# Side-chain requirements of a minibinder against a DUF4440 protein

The target is a DUF4440 domain-containing protein from Alphaproteobacteria.

Target sequence: MANDAHADPLHAALQRFAEAWARGDIEVLTELLSSTYTHNDATGAHLSRDGWLSYAAKRTGRRTQITFCDVEIRLFDDMAVVTGFNDISGGGILNAEDSRDLSIAFTQVWRRGNGRWLREAFQATPVQDLTYA

The binding site draws on helical residues W21, W52 and Y55 and on strand residues including H39, D41, N86, I88 and L102. Target loops around T43, R59, G91 and P126 complete it. The binder is a 93-residue, three-helix miniprotein.

Starting sequence: SEEKLEQLEELLEEAEEGIDRTKKRIKKAKSKKNKKALKKLLARMKWIKEKAELAIRIVAYLMENIPDEELTDEIAQELLNEVGDLVDAVMFI

Here is the predicted structure of the unmutated complex.
């Protein structure tokens, strides 16, 4: 009951984040990040909130929406854990069509305050591909 | 086109830094499983670097040799989007 009421706003926040990223909407991205946001990428870089936003702000032009695999959401009152995988595939002038040999697992922590879900932390790491050839 | 070229050069720098960090993590990894995953990431980062370098060469050539500035800018934007999506998927979102 309470979990269902919170799940819809969290799914909306996740979608809003993905759309804002795709169009480079830094104001919306800023609104969706906690003031204490931290980001650890798959290569081991640690970014502050301002560092992450600075990178996001540099990108211009056409964007595509990014879709993650096996996304799971676990709600704990005003906290949520979002997990999933990013399996990279490419297309276009420069890209090979399929690079499923790499999978990147991520965990996100979201916190709800004043009726709004904010992303508090992101952590990613490469994981062994389970595909047998 | 010049702005898009600068953005491609910044993405190349991000890829090069990611390569360096991943190499260091490989040296410190204690698990065969983790080391294997990191080596796949390294190969992917090197591939992204190659794509960024190629995109930069293409855009620079078009800017210097092709009078159709609108076409050049359109191609530069498409290359920027492709390289940027590759970097973003690994590092930033």

Every structure described here, and every gain, loss or absence of change in binding, is computed rather than measured. Each variant is made from and compared with the baseline, the best design up to that point, and its substitutions are carried forward only where stated.

## The T43 loop, the L94 loop and the binder's third helix

The first variant is R25A/L86K. Binder R25, in helix 1, hydrogen-bonds to the backbone of target A42 and rests against T43, while binder L86 has no stable partner on the target. In the model, the pair renders the binder about as sticky toward the target as before. Neither new side chain makes a lasting contact, but binder R21 gains a hydrogen bond to the target T43 backbone, which may compensate.

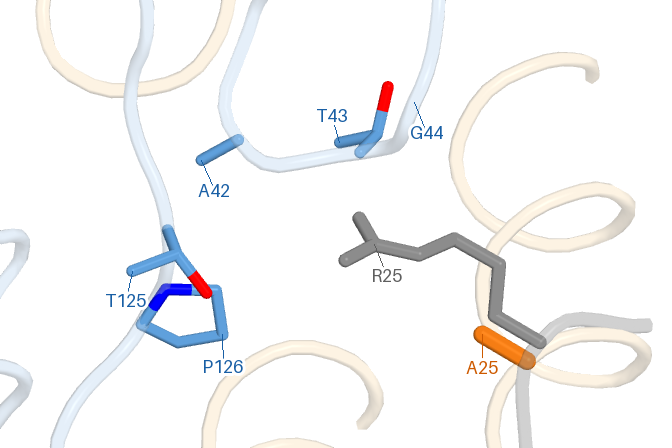
R25A near target A42, T43 and G44, with the old side chain in gray, the new one in orange and target residues in blue. Each close-up shows one of several predicted models, with close polar atoms joined by dashes; the description keeps to bonds found in a majority of the models.

R25H/E78L replaces the same arginine along with binder E78, which lies against target I93. With these substitutions, the binder is expected to bind about as tightly. The histidine hydrogen-bonds to the backbone of target T43, and the leucine keeps the contact with target I93. Neither original charge appears essential.

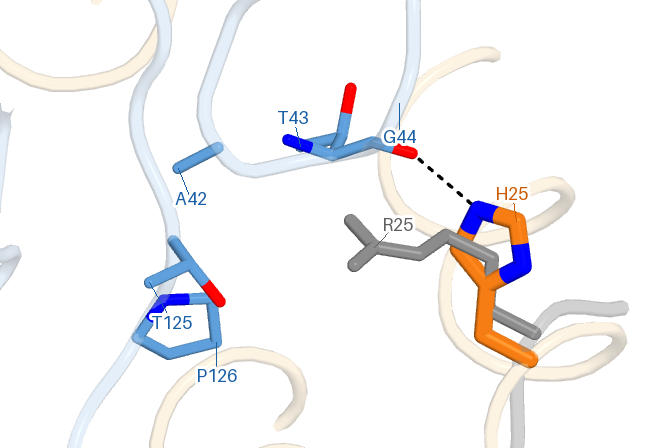
R25H beside target A42, T43, G44 and P126.

D88H alters a helix 3 aspartate that sits against target W21, Y55 and R59, with a hydrogen bond to Y55 and a salt bridge to R59. The prediction flags a loss of affinity. The histidine contacts target K58 instead of those partners. Larger and lacking a negative charge, it probably cannot stand in for a carboxylate between a tyrosine hydroxyl and an arginine.

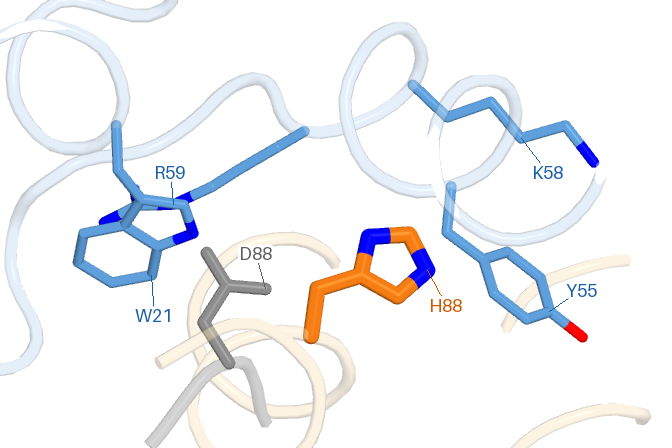
D88H with target W21, Y55, K58 and R59.

K51A/L79V shortens two binder side chains: K51 touches target L94 and hydrogen-bonds to its backbone, and L79 leans on target I93 and L94. In short, the predicted result is little change. Neither replacement holds a steady target contact. These interactions may be dispensable, or their loss may be offset elsewhere, for instance by a new salt bridge from binder E10 to target K58.

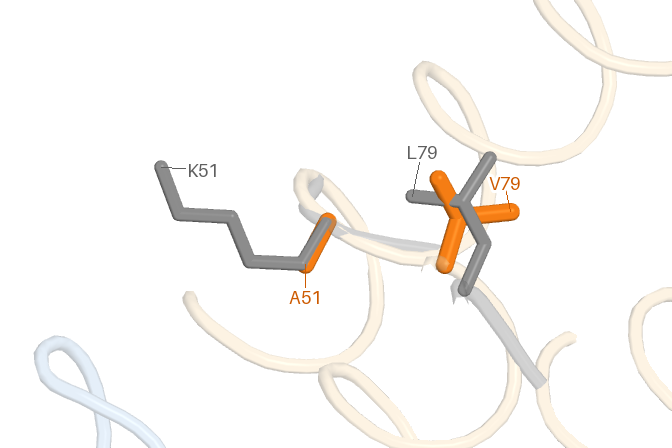
K51A/L79V, with the old binder laid onto the new pose and no target residue close enough to be drawn.

F92Q removes a binder ring that lies against target L47 and Y55, at a position whose backbone hydrogen-bonds to target W52. The computed call is worse binding. The glutamine only grazes target H39, D41 and W52, suggesting that a flexible polar chain is a poor replacement for a broad hydrophobic face here.

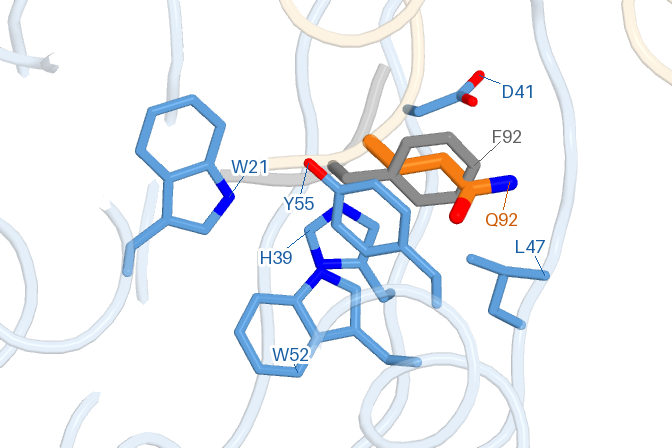
F92Q among target H39, D41, L47, W52 and Y55.

R21K/F92W enlarges that ring and also replaces binder R21, which hydrogen-bonds to target T43 and contacts A45. As modelled, the combination leaves the binder less sticky toward the target. The tryptophan retains the contacts with target L47 and Y55, adds packing on W52 and gains a backbone hydrogen bond to H39, whereas the lysine scarcely reaches target T43 and A45. The lost arginine contacts are a plausible cause, although a cost from the bulkier ring cannot be excluded.

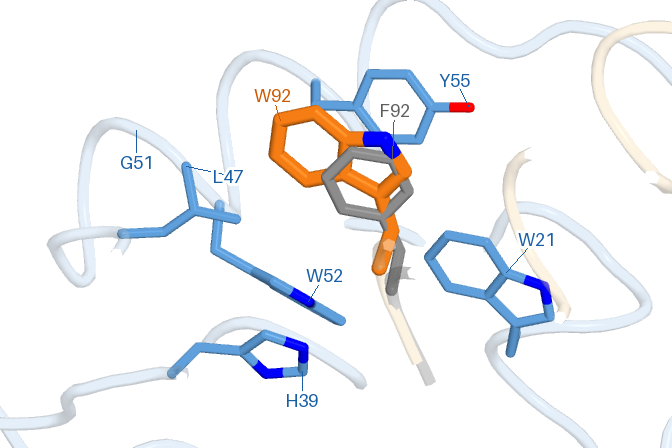
F92W with target H39, L47, W52 and Y55.

## The binder's C-terminus and the flanks of the site

L80R places a charge at a binder position that only brushes target T60. With L80R, binding is expected to be about as tight. The arginine likewise makes only glancing contact with T60, so the side chain probably has too little hold on the target for the exchange to matter.

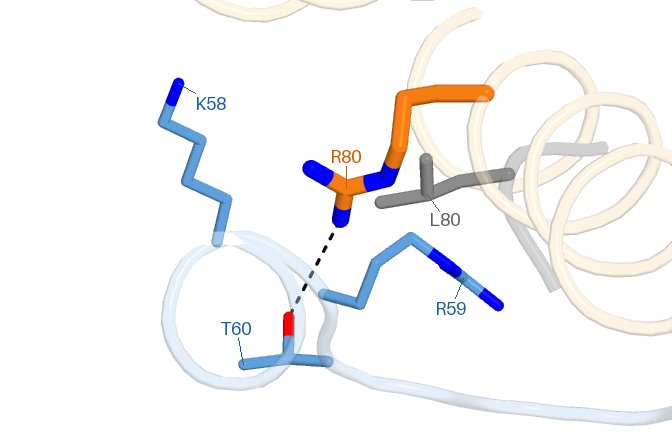
L80R near target K58, R59 and T60.

I93Q changes the binder's C-terminal residue, which nestles against target W21 and I66. It is flagged as probably neutral for predicted affinity. The glutamine stays against target W21, reaches F68 and makes a backbone hydrogen bond to R119. The terminus seems able to trade one set of contacts for another.

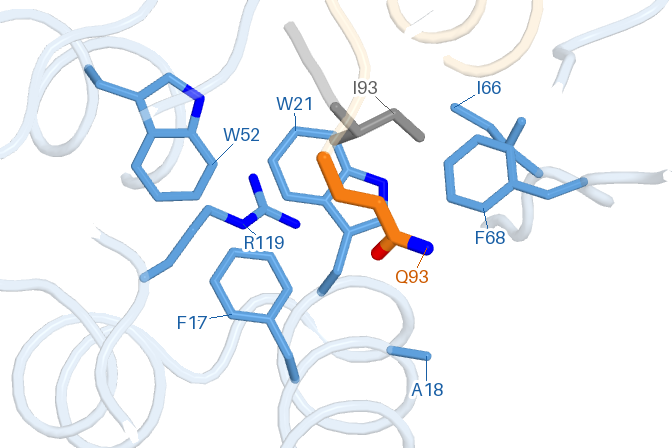
I93Q among target W21, I66, F68 and R119.

R21V, made alone, removes the binder arginine that engages target T43 and A45. The short answer from the model is weaker binding. The valine barely reaches T43 and has no side-chain group able to hydrogen-bond, and the bond from binder D85 to target T64 is also lost. Together with the lysine variant, this suggests that position 21 benefits from both the reach and the guanidinium group of arginine.

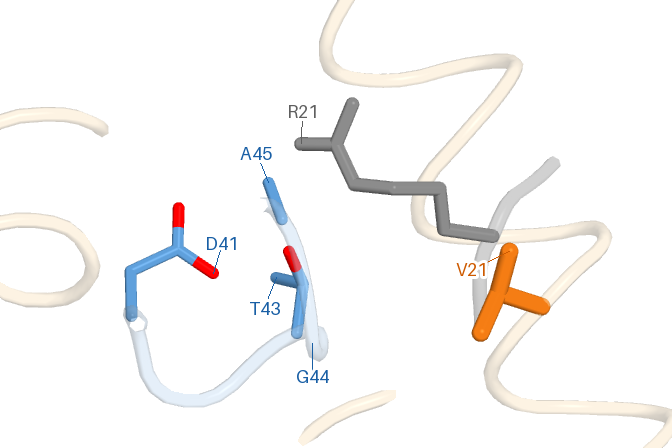
R21V beside target D41, T43, G44 and A45.

K40R exchanges a helix 2 lysine that skims target D101, L102 and D129. Here the predicted call is no real difference. The arginine forms a hydrogen bond to the target D101 backbone, but such a bond may gain little over the bonds to water that it replaces.

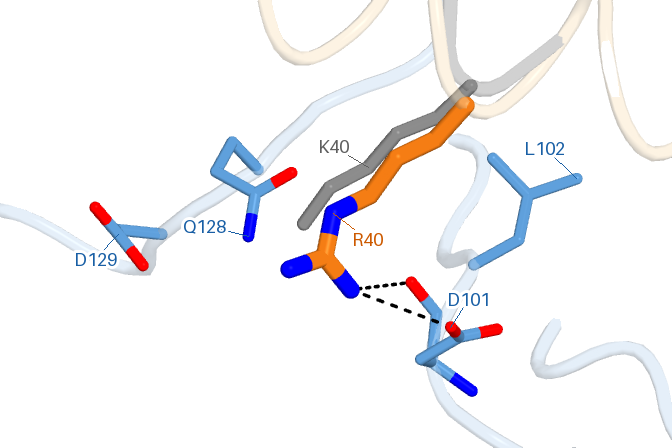
K40R near target D101, L102, Q128 and D129.

A37E lengthens a small helix 2 residue that fits against target P126 and V127. The substitution is predicted to make the binder less sticky toward the target. The glutamate loses this packing and only grazes target Q128. A methyl group probably suits the close approach to this nonpolar patch better than a long, charged chain does.

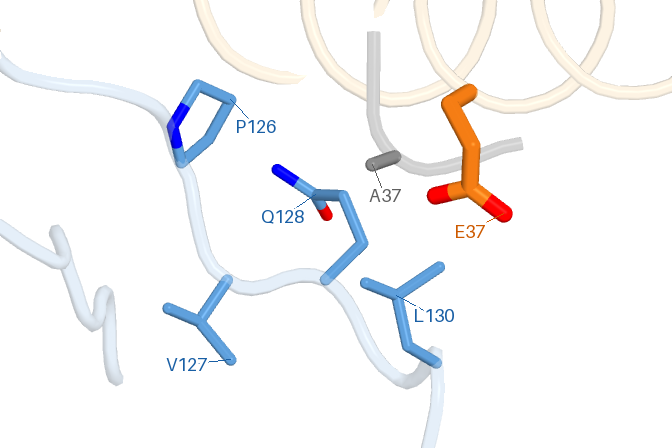
A37E facing target P126, V127 and Q128.

## The L102 surface and the aromatic site around Y55

R44G/F92Y removes the side chain of binder R44, which hydrogen-bonds to target S99 and lies on L102, and adds a hydroxyl to the binder ring that meets target L47 and Y55. With both changes, the binder is expected to bind more tightly, and this variant becomes the baseline. The glycine hardly touches target L102, and the tyrosine keeps the phenylalanine's contacts. Elsewhere, binder W47 settles against target G90 and R100, and the binder G84 backbone bonds to target R62. This variant alone cannot show which substitution is responsible.

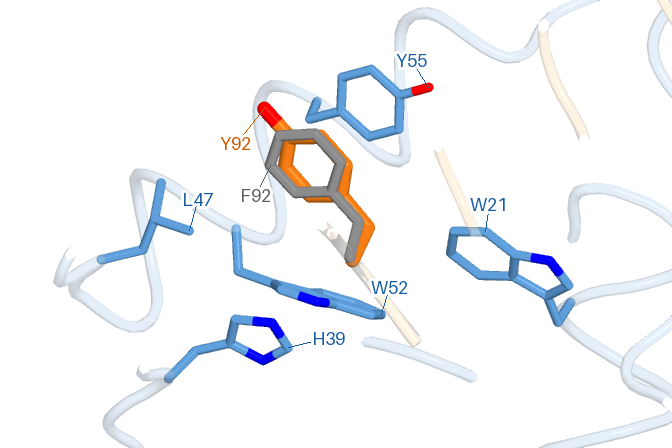
F92Y with target W21, H39, L47, W52 and Y55.

Y92F takes the hydroxyl off the ring lying against target L47 and Y55, leaving binder G44 in place. The calculation flags an affinity loss, so tyrosine stays. The phenylalanine has the same partners, including the backbone bond to target W52, although the bond between binder G84 and target R62 disappears. The comparison isolates a benefit from the hydroxyl, which the contacts at position 92 do not themselves explain.

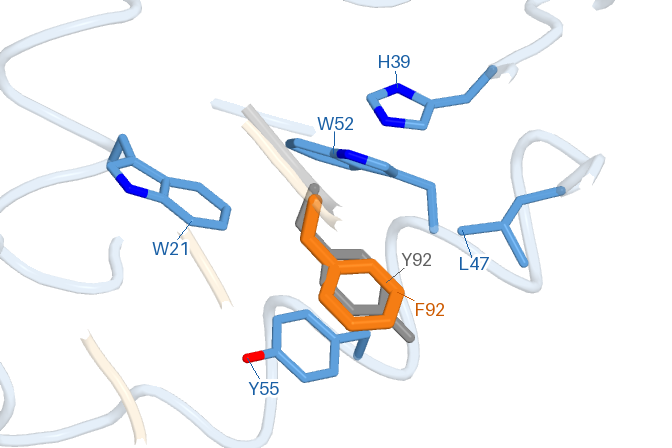
Y92F with target W21, H39, L47, W52 and Y55.

A55Y/D88I changes binder A55, which touches target L94, and binder D88. In this baseline the aspartate contacts target W21, hydrogen-bonds to Y55 and forms salt bridges with R59 and R62. In brief, predicted binding is far worse. The new tyrosine finds no steady partner, the isoleucine lies against target W21, Y55, K58 and R59 without polar bonds, and the whole pose shifts. Loss of the carboxylate is a likely cause, in line with D88H, though the added bulk at binder position 55 may contribute.

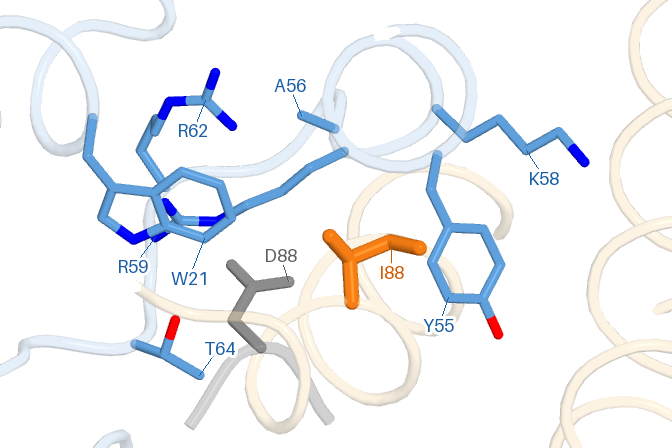
D88I among target W21, Y55, K58, R59 and R62.

G44F puts a ring where the binder's glycine makes only slight contact with target L102. The computed call is better binding, and F44 joins Y92 in the baseline. The phenylalanine spreads across target I88, R100, D101 and L102. It probably covers nonpolar surface that glycine leaves open, including the aliphatic part of target R100. Binder Q7 also gains a hydrogen bond to the target T60 backbone.

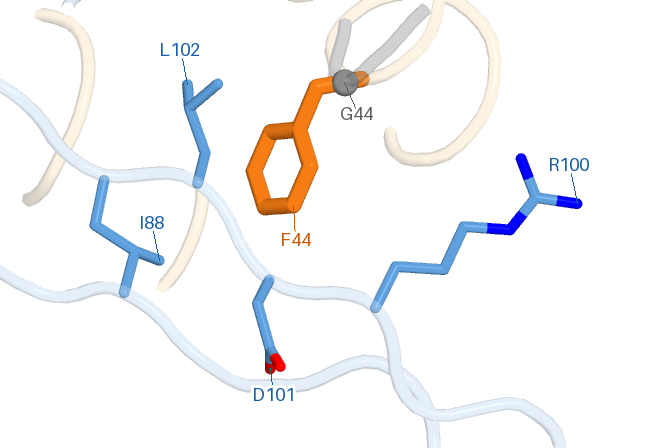
G44F against target I88, R100, D101 and L102.

F44Y/D88F adds a hydroxyl to that ring and replaces binder D88, now hydrogen-bonded to target W21 and Y55 and paired with R59 and R62. In the model, the two render the binder much less sticky toward the target. The tyrosine loses contact with target I88 but keeps the ring's other partners and bonds to the R100 backbone. Binder F88 rests on target Y55, K58 and R59 with none of the aspartate's polar interactions. Earlier variants point toward position 88, but the two effects are not separated here.

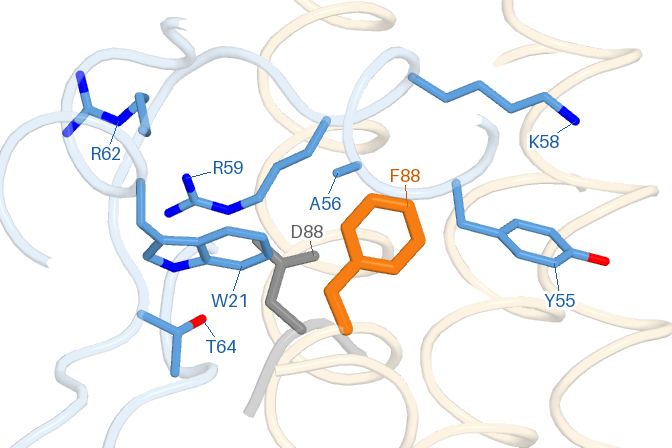
D88F, from F44Y/D88F, with target W21, Y55, K58, R59 and R62.

A37E/Y92L alters the binder alanine on target P126 and the binder tyrosine on target W21, L47 and Y55. With this pair, the binder is expected to bind far less tightly. The glutamate now contacts target P126, V127 and Q128, while the leucine touches target W21, W52, Y55 and A56 but misses L47. A37E was already unfavorable alone, and losing the aromatic ring may add to the cost. Contact by itself is evidently no assurance of a good chemical match.

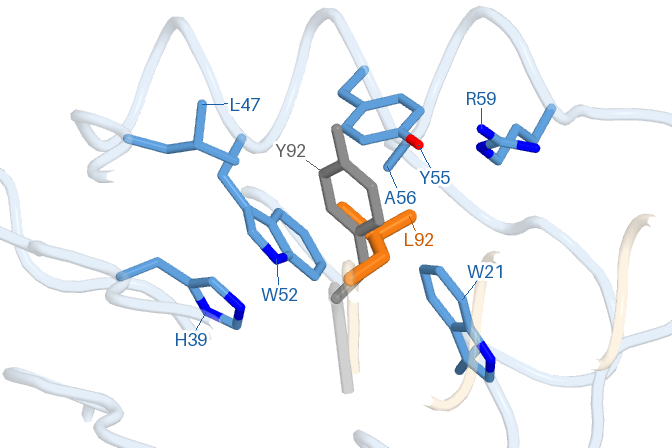
Y92L among target W21, L47, W52, Y55 and A56.

L79R/A89V changes binder L79, which rests on target L94, and binder A89, which sits against target I88 and hydrogen-bonds through its backbone to N86. The prediction flags a large affinity loss. The binder cannot be placed on the target with confidence, so no new contacts can be described. A branched valine might crowd the close fit at position 89, or the arginine might disturb nonpolar packing, but both explanations are conjecture.

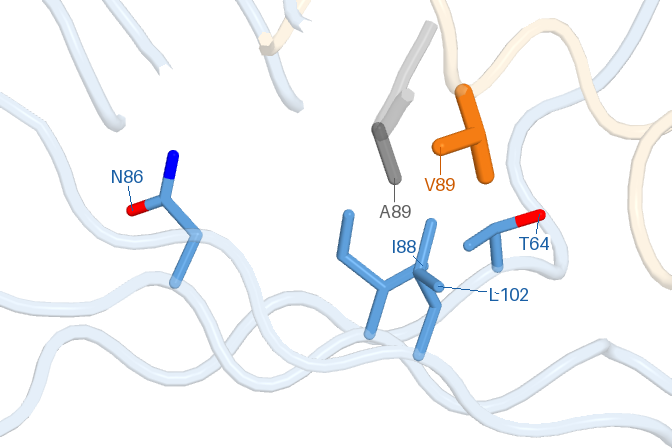
A89V with target T64, N86, I88 and L102.

D88F, on its own, replaces the binder aspartate that links target W21, Y55, R59 and R62. Put briefly, the model predicts much worse binding. Of these partners the phenylalanine keeps only W21, and binder Q7 and L11 lose their contacts with target T60 and Y55. This substitution is therefore sufficient for a large predicted loss without F44Y. Despite its aromatic neighbors, the position appears to depend on charge pairing and hydrogen bonding.

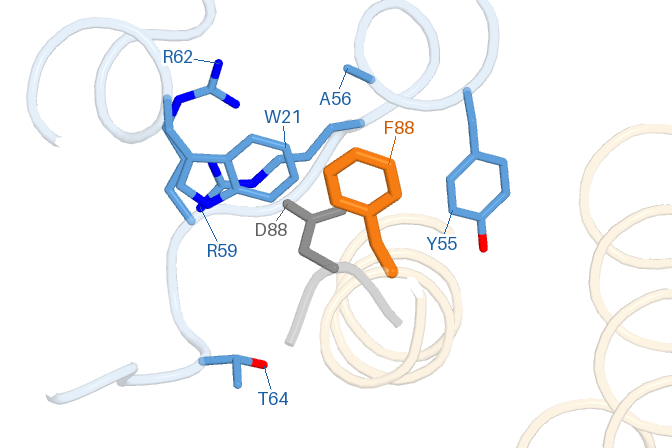
D88F with target W21, Y55, R59 and R62.

## The interface as a whole

The best design is the G44F variant, which differs from the start by R44F/F92Y. It is predicted to bind far better than the starting design, and its interface is modelled with confidence.

Final sequence: SEEKLEQLEELLEEAEEGIDRTKKRIKKAKSKKNKKALKKLLAFMKWIKEKAELAIRIVAYLMENIPDEELTDEIAQELLNEVGDLVDAVMYI

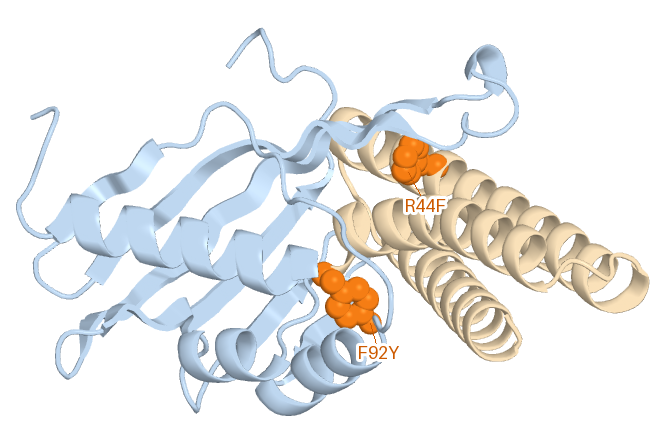
The final complex, with the target in pale blue, the binder in pale orange and the side chains changed by R44F/F92Y as orange spheres.

The predictions favor a binder anchored by the end of its third helix. Position 88 is best served by aspartate, whose compact carboxylate pairs with target R59 and R62 and accepts hydrogen bonds from W21 and Y55. Binder position 92 favors an aromatic ring against target L47 and Y55, with tyrosine ahead of phenylalanine. On the other helices, the favored residues are phenylalanine at 44 over target I88 and L102, alanine at 37 against target P126, and arginine at 21, reaching target D41, T43 and A45.

Binder positions 25, 40, 51, 78, 80, 86 and 93 tolerate the replacements tried, as does 79 with valine, although several were examined only in pairs. The predictions argue against histidine or a hydrophobic residue at 88, glutamine at 92, glutamate at 37 and a short side chain at 21. They also disfavor L79R/A89V, without showing which half carries the cost.